The target was a putative bacterial 4-hydroxy-4-methyl-2-oxoglutarate aldolase.

Target sequence: MSPTADLARRFAALYTGALTDVLDRHGHLQQTLPAELTPLEPGTRLAGPAYPVLGRPHPSHDYDTSIRRILEMLGSVPPGHVAVYQCNDRTAAHFGELSATSLATRGCAGAVIDGGTRDAEYILRERFPVFSRYVTPQDCVPRWELLAHGDVTIVIGGVRVAPGDWIVGDRDGVVVVPGQRAEEFLIEAEAKVATENEIRDFVREGMPPLDAYERYGTF

Starting nanobody, numbered sequentially along the chain: EVQLVESGGGVVQPGGSLRLSCAASGFTISNNAMYWYRQAAGIERELIASIATNGKTRYVDSVKGRFTISRDNSENTMYLQMNSLRAEDTGLYYCAADNIFRPGLEPAYWGQGTLVTVSS

Structure prediction before any mutation:
Amino acid sequence: MSPTADLARRFAALYTGALTDVLDRHGHLQQTLPAELTPLEPGTRLAGPAYPVLGRPHPSHDYDTSIRRILEMLGSVPPGHVAVYQCNDRTAAHFGELSATSLATRGCAGAVIDGGTRDAEYILRERFPVFSRYVTPQDCVPRWELLAHGDVTIVIGGVRVAPGDWIVGDRDGVVVVPGQRAEEFLIEAEAKVATENEIRDFVREGMPPLDAYERYGTF
Amino acid sequence: EVQLVESGGGVVQPGGSLRLSCAASGFTISNNAMYWYRQAAGIERELIASIATNGKTRYVDSVKGRFTISRDNSENTMYLQMNSLRAEDTGLYYCAADNIFRPGLEPAYWGQGTLVTVSS
């Protein structure tokens, strides 16, 4: 198993709140993407290094050029990565079944679309994890221009997403973990969750909550 | 009162070994996630190892295979065995404890640090 695959499995085993708590402790106070970025269905989870994608609306009559740029990007996303789109557009779908099939076939971990998704039923059949701001049948080609991908830093709702930052998503939302310190934050979050699991088990067995606080929470 | 006191730092040649201790008083270390951090001159403190309440250990890649975190619950003491030391391991080493009921901005307690110098 590659080091990236190991980290992805470990991140996916955490709830996003554990990560934001650790990030807050270390001064990273703005790492949660906008709440409108929700999974296509409940229970969707993803974890992987970010592959940023940047685009904007463009009045274009050249369908071929528009689609070629998107297809070139889809072929460039490395395995295990999460494609993260700053679309700068709230009118069209920037992600659909072809995008999902292409990324899934390459072994990518999922996509986060600050924009629109279509073909939701087909994407769910593929079991490819997608978080999206909205769904719509309206295709963005050719009225949307892909500007940059891969080696670009994007901003979604005031949150910076740089290449290699870790993207972790669950029902509560999407968290961006700075790539330079991702391993360190992961280790801290794992220890936190292990303690919480122990407390939960004791409470389920009948330990009064005050007793749990006194054992684990007072110094 | 709650205290964490590190000891065992010193000067050692590259390839050498040191064992750091973190003696805790005022709480039970097995009920808390415990951590070792280090801080080299001019950079931010970095986490290098953890031990969870269930005994599971984790290490950052830069120390994995060379450092071992452990604890002795009867002595209420955590240890860091450091082998195959390198110049880049030089720094202040801190132990830390977290209180699960106070998630957020600051760790519950830190020790004062013990200095490790790896020099030829």

Every structure and effect on binding described here came from prediction rather than from a laboratory experiment.

Following the first swap, R58->K in the binder's CDR2, predicted binding was reduced. The arginine had formed a salt bridge with target E190 and lain against target I187 and R10, despite sharing the latter's charge. With lysine, the binder could not be placed reliably. Since the charge was unchanged, arginine's reach and broad guanidinium group probably mattered. The starting design remained the baseline, the best design so far, on which the next swap was made.

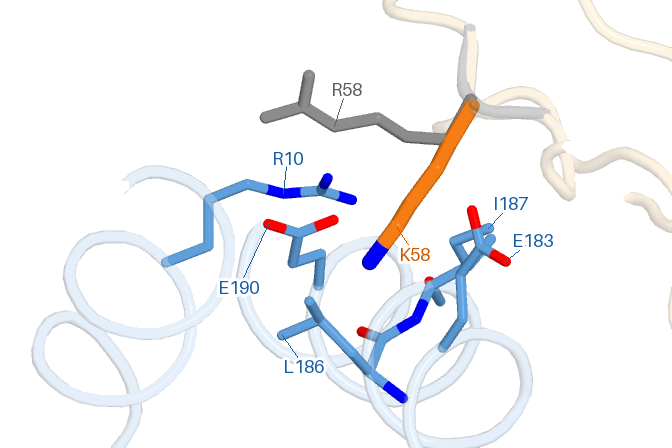
R58->K laid onto the earlier pose, with the old side chain gray, the new one orange, and target residues including R10, I187 and E190 blue. Only one of the repeated predictions is pictured each time, with dashes for its possible hydrogen bonds; a bond that most other predictions lack is treated as absent in the text.

The Y109->F variant, in CDR3, was predicted to bind about as strongly as the baseline. Tyrosine had rested against target F219, whereas phenylalanine made no consistent contact, which suggested that this bit of packing contributed little. The tyrosine stayed.

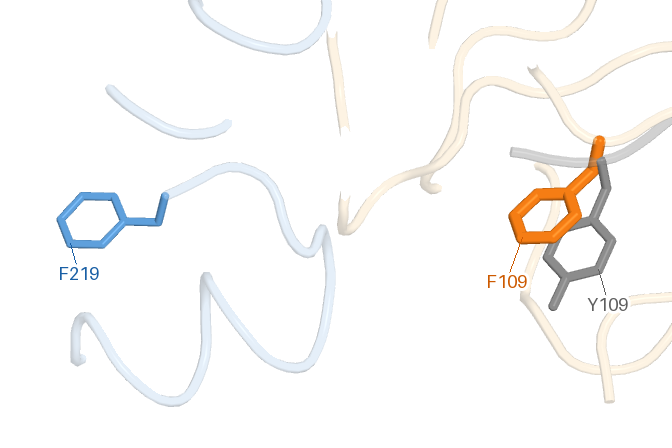
Y109->F beside target F219.

In CDR1, N32->D was computed to be a strongly affinity-reducing change. Asparagine had packed against target F219, and the aspartate variant had no convincing binding mode. The two side chains are nearly the same shape, so the likely cost was burying a negative charge beside an aromatic ring. The swap was dropped.

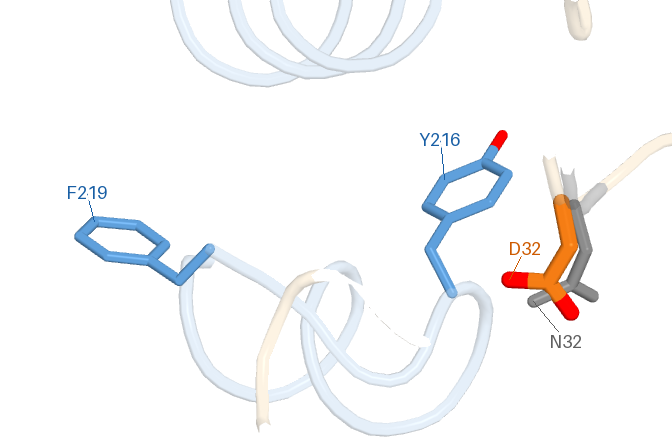
N32->D with target Y216 and F219.

After T53->I in CDR2, modelled binding weakened. Threonine had done two jobs, touching target T195 and hydrogen bonding to target E198. Isoleucine left the pose uncertain, plausibly because it offered that carboxylate a larger, nonpolar group in place of a hydroxyl. The baseline kept T53.

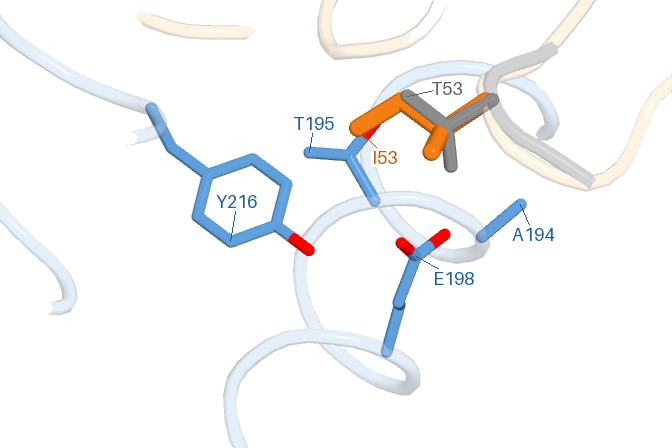
T53->I superposed on the earlier pose, near target A194, T195, E198 and Y216.

The next step, P107->L in CDR3, gave a variant expected to bind more strongly than the baseline. Proline had made no lasting contact, while leucine reached target R25, whose long aliphatic stem can support a hydrophobic neighbor. Elsewhere, binder I100 lost its packing with target K192, binder F101 lost target I199, and binder E46 approached the similarly charged target E184. The new contact, or freeing the loop from proline, apparently outweighed these costs. L107 entered the baseline.

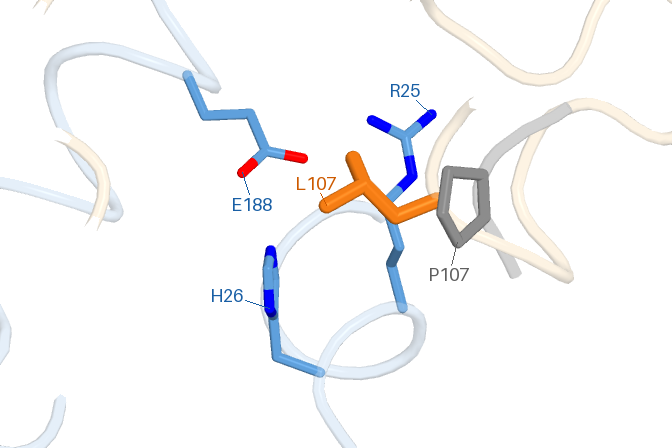
P107->L with target R25, H26 and E188.

The combination Y35->W/S50->L/A52->I/Y59->V, spanning CDR1 and CDR2, sharply lowered predicted affinity. All four original residues had faced one target helix: Y35 lay against its E188 and A191, A52 met A191, S50 grazed I187, and Y59 brushed E183 and I187. No dependable pose emerged for the variant. Enlarging three side chains may have crowded the helix, but this step alone could not assign blame, and none of the swaps was kept.

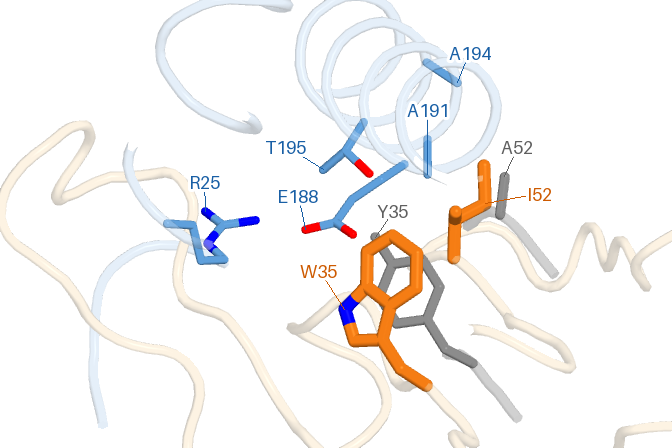
Y35->W and A52->I with target R25, E188, A191, A194 and T195.

Following Y35->E in CDR1, computed binding fell steeply. The ring that had covered target E188 and A191 was gone, and the complex was no longer well defined. Glutamate probably both sacrificed that packing and repelled target E188, so Y35 was retained.

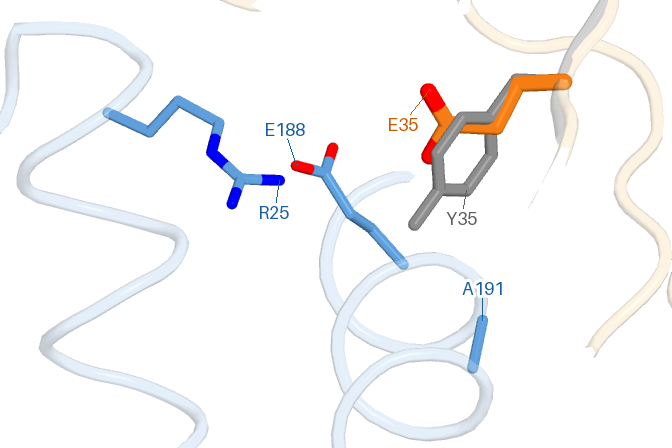
Y35->E overlaid on the earlier pose, with target R25, E188 and A191.

The variant carrying only S50->L in CDR2 was predicted to bind far less strongly than the baseline. Serine had only skimmed target I187, yet with leucine the binder found no clear position. A light contact evidently need not mean spare room. This swap was discarded, and it could by itself have accounted for the loss with the four combined swaps, though that did not clear the other three.

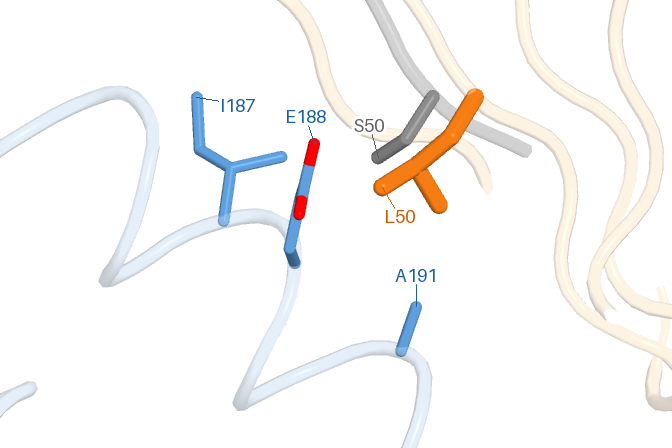
S50->L with target I187, E188 and A191.

A33->R, in CDR1, was a severely affinity-reducing change in the model. Alanine had sat in glancing contact with target A191 and T195, and the arginine variant could not be placed with confidence. Although that helix is rich in glutamates, there was probably too little space here for a long side chain to exploit them. The baseline was unchanged.

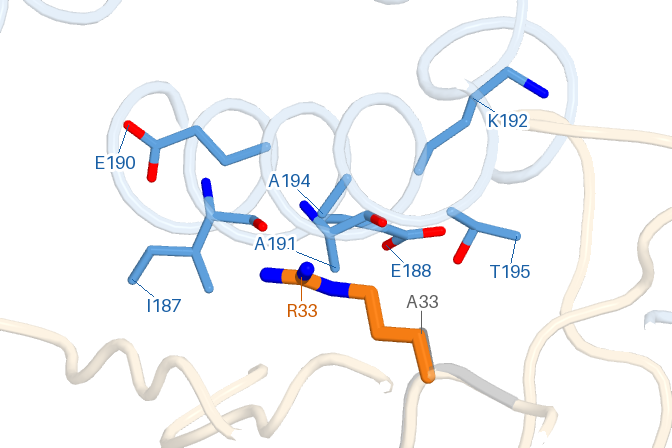
A33->R laid onto the earlier pose, with target residues including E188, A191 and T195.

With I100->V in CDR3, predicted binding was enhanced. In the baseline, isoleucine had made only marginal contact with target Y213 and G217, whereas valine settled against target T195 and E196. Its neighbors gained too: binder F101 recovered target I199, and binder N99 and R102 formed hydrogen bonds to the backbone of target F219, although binder N31 stopped packing against target R215. Removing one carbon seemed to let the whole loop seat better, and V100 was carried forward.

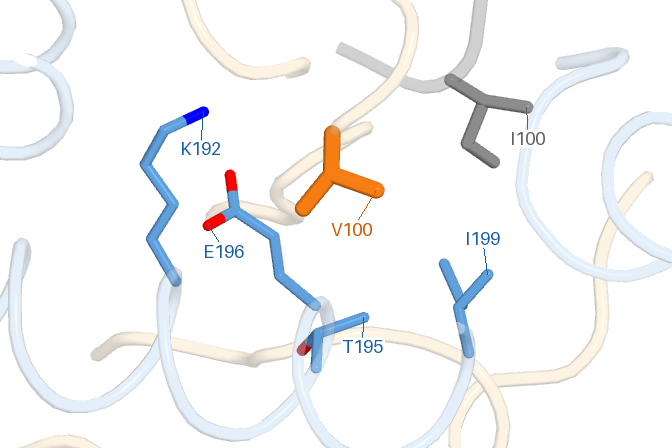
I100->V with the old binder laid onto the new pose, near target K192, T195, E196 and I199.

The L105->G variant, also in CDR3, was computed to bind more tightly than this new baseline. Leucine had leaned on target D24, while glycine made a backbone hydrogen bond to target R25. Binder N31 lost a hydrogen bond to target R215, and binder A52 came away from target A191. A greasy side chain is a poor partner for aspartate, and glycine's flexibility may have helped the backbone approach the arginine. G105 was adopted.

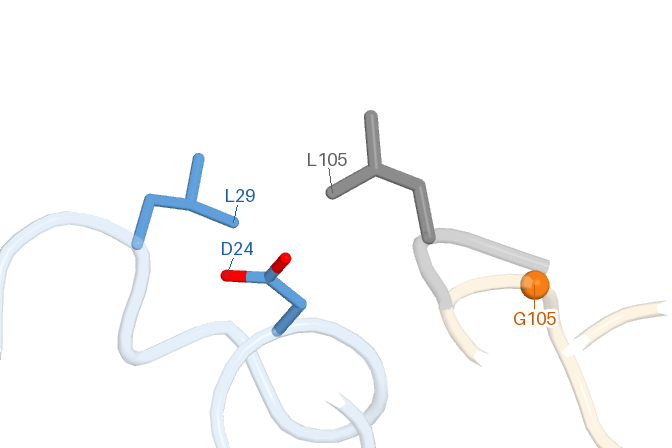
L105->G with target D24 and L29.

S30->R/N31->F/N32->H/E106->D, three swaps in CDR1 and one in CDR3, together raised modelled affinity. Where serine had lacked a stable partner, R30 formed a salt bridge with target E198. F31 lay against target R215 and Y216 as asparagine had, but offered a broader surface. H32 kept the contact with target F219 and added Y216, while D106, like the glutamate before it, hardly reached target R25. Binder A52 also regained target A191. The new charge pair and aromatic packing were plausible sources of the gain, but no swap was tested alone. All four joined the baseline.

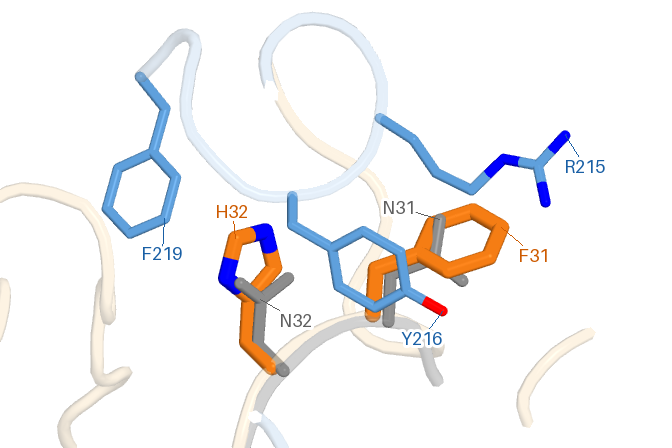
N31->F and N32->H with target R215, Y216 and F219.

Following A33->Q in CDR1, expected binding was greatly reduced. The alanine methyl had by now been packing against target A191, and glutamine left no trustworthy pose. With a neutral side chain faring as badly as arginine had, size looked the likelier problem than charge. A33 stayed.

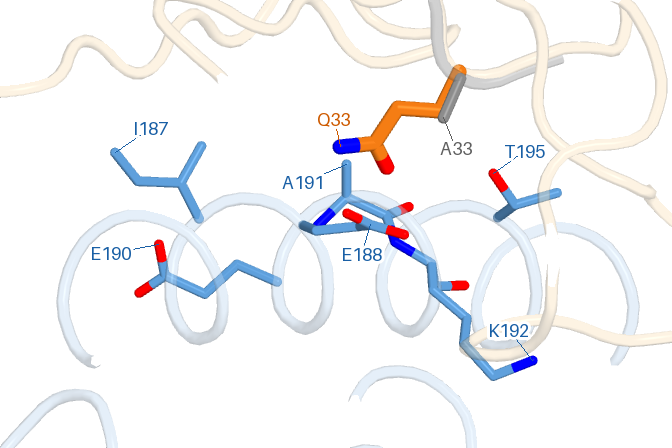
A33->Q superposed on the earlier pose, with target residues including E188, A191, K192 and T195.

The Y35->F variant in CDR1 was predicted to bind roughly as well as the baseline. Phenylalanine preserved the packing against target E188 and A191 but gave up tyrosine's hydrogen bond to the E188 backbone. Binder A52 lost contact with target A191, while binder D98 was no longer close to the like charge of target E188. Set beside the glutamate result, this suggested that the ring mattered more than its hydroxyl. With no clear gain, tyrosine remained.

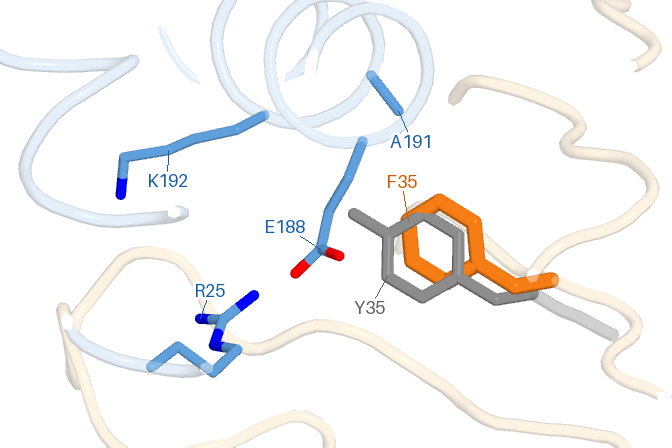
Y35->F with target R25, E188, A191 and K192.

In CDR3, D98->W was modelled as an affinity-reducing change. Aspartate had formed a salt bridge with target R25, at the price of sitting near target E188. Tryptophan merely packed against the arginine; binder Y37 also lost target H26, and binder R102 lost its hydrogen bond to the backbone of target F219. The charge pair was apparently worth more than the added surface, and the bulky ring may have disturbed its surroundings. D98 was kept.

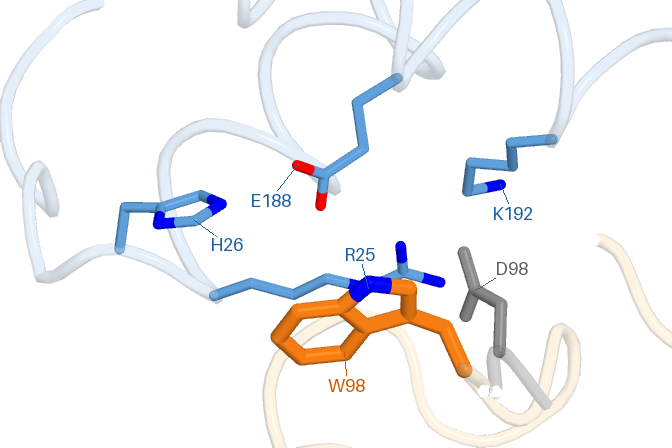
D98->W with target R25, H26, E188 and K192.

The best design overall therefore carried S30->R/N31->F/N32->H/I100->V/L105->G/E106->D/P107->L. It was predicted to bind far better than the starting nanobody, with a confidently modelled interface.

Final sequence: EVQLVESGGGVVQPGGSLRLSCAASGFTIRFHAMYWYRQAAGIERELIASIATNGKTRYVDSVKGRFTISRDNSENTMYLQMNSLRAEDTGLYYCAADNVFRPGGDLAYWGQGTLVTVSS

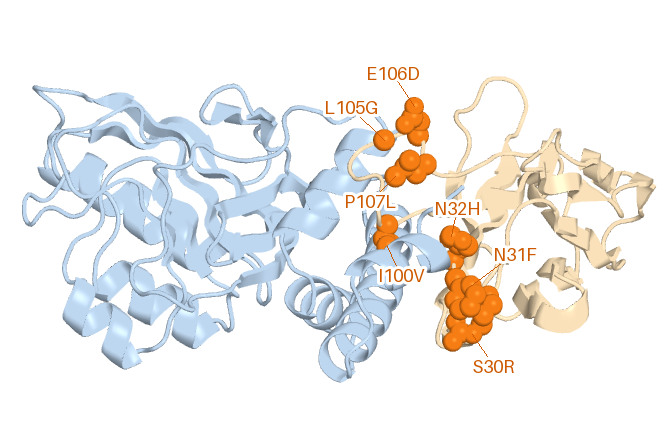
The whole final complex, with the target pale blue, the binder pale orange and the side chains that differ from the start as orange spheres.

Taken together, the predictions favored a binder that fitted closely along the target's acidic helical stretch from E183 to E198. That meant small side chains at binder positions 33 and 50, a tyrosine or phenylalanine ring at 35, threonine at 53 to hydrogen bond with target E198, and arginine at 58 to pair with target E190. Binder framework residues Y37, E44, L47, V60 and D61 extended this surface but were never varied. Binder R30, facing target E198, and F31 and H32, against the target's aromatic C-terminal end, were favored as part of a group.

In CDR3, the predictions preferred aspartate at 98 opposite target R25 and a compact valine at 100, with binder F101 nestled among target I199, Y213 and Y216. Glycine at 105 and leucine at 107 each helped, though neither retained a clear contact with target R25 in the final complex, so their benefit may have lain in loop shape. The changes to avoid were bulk at binder positions 33, 50 or 98, a negative charge at 32 or 35, and swaps that gave up the hydroxyl at 53 or the guanidinium at 58.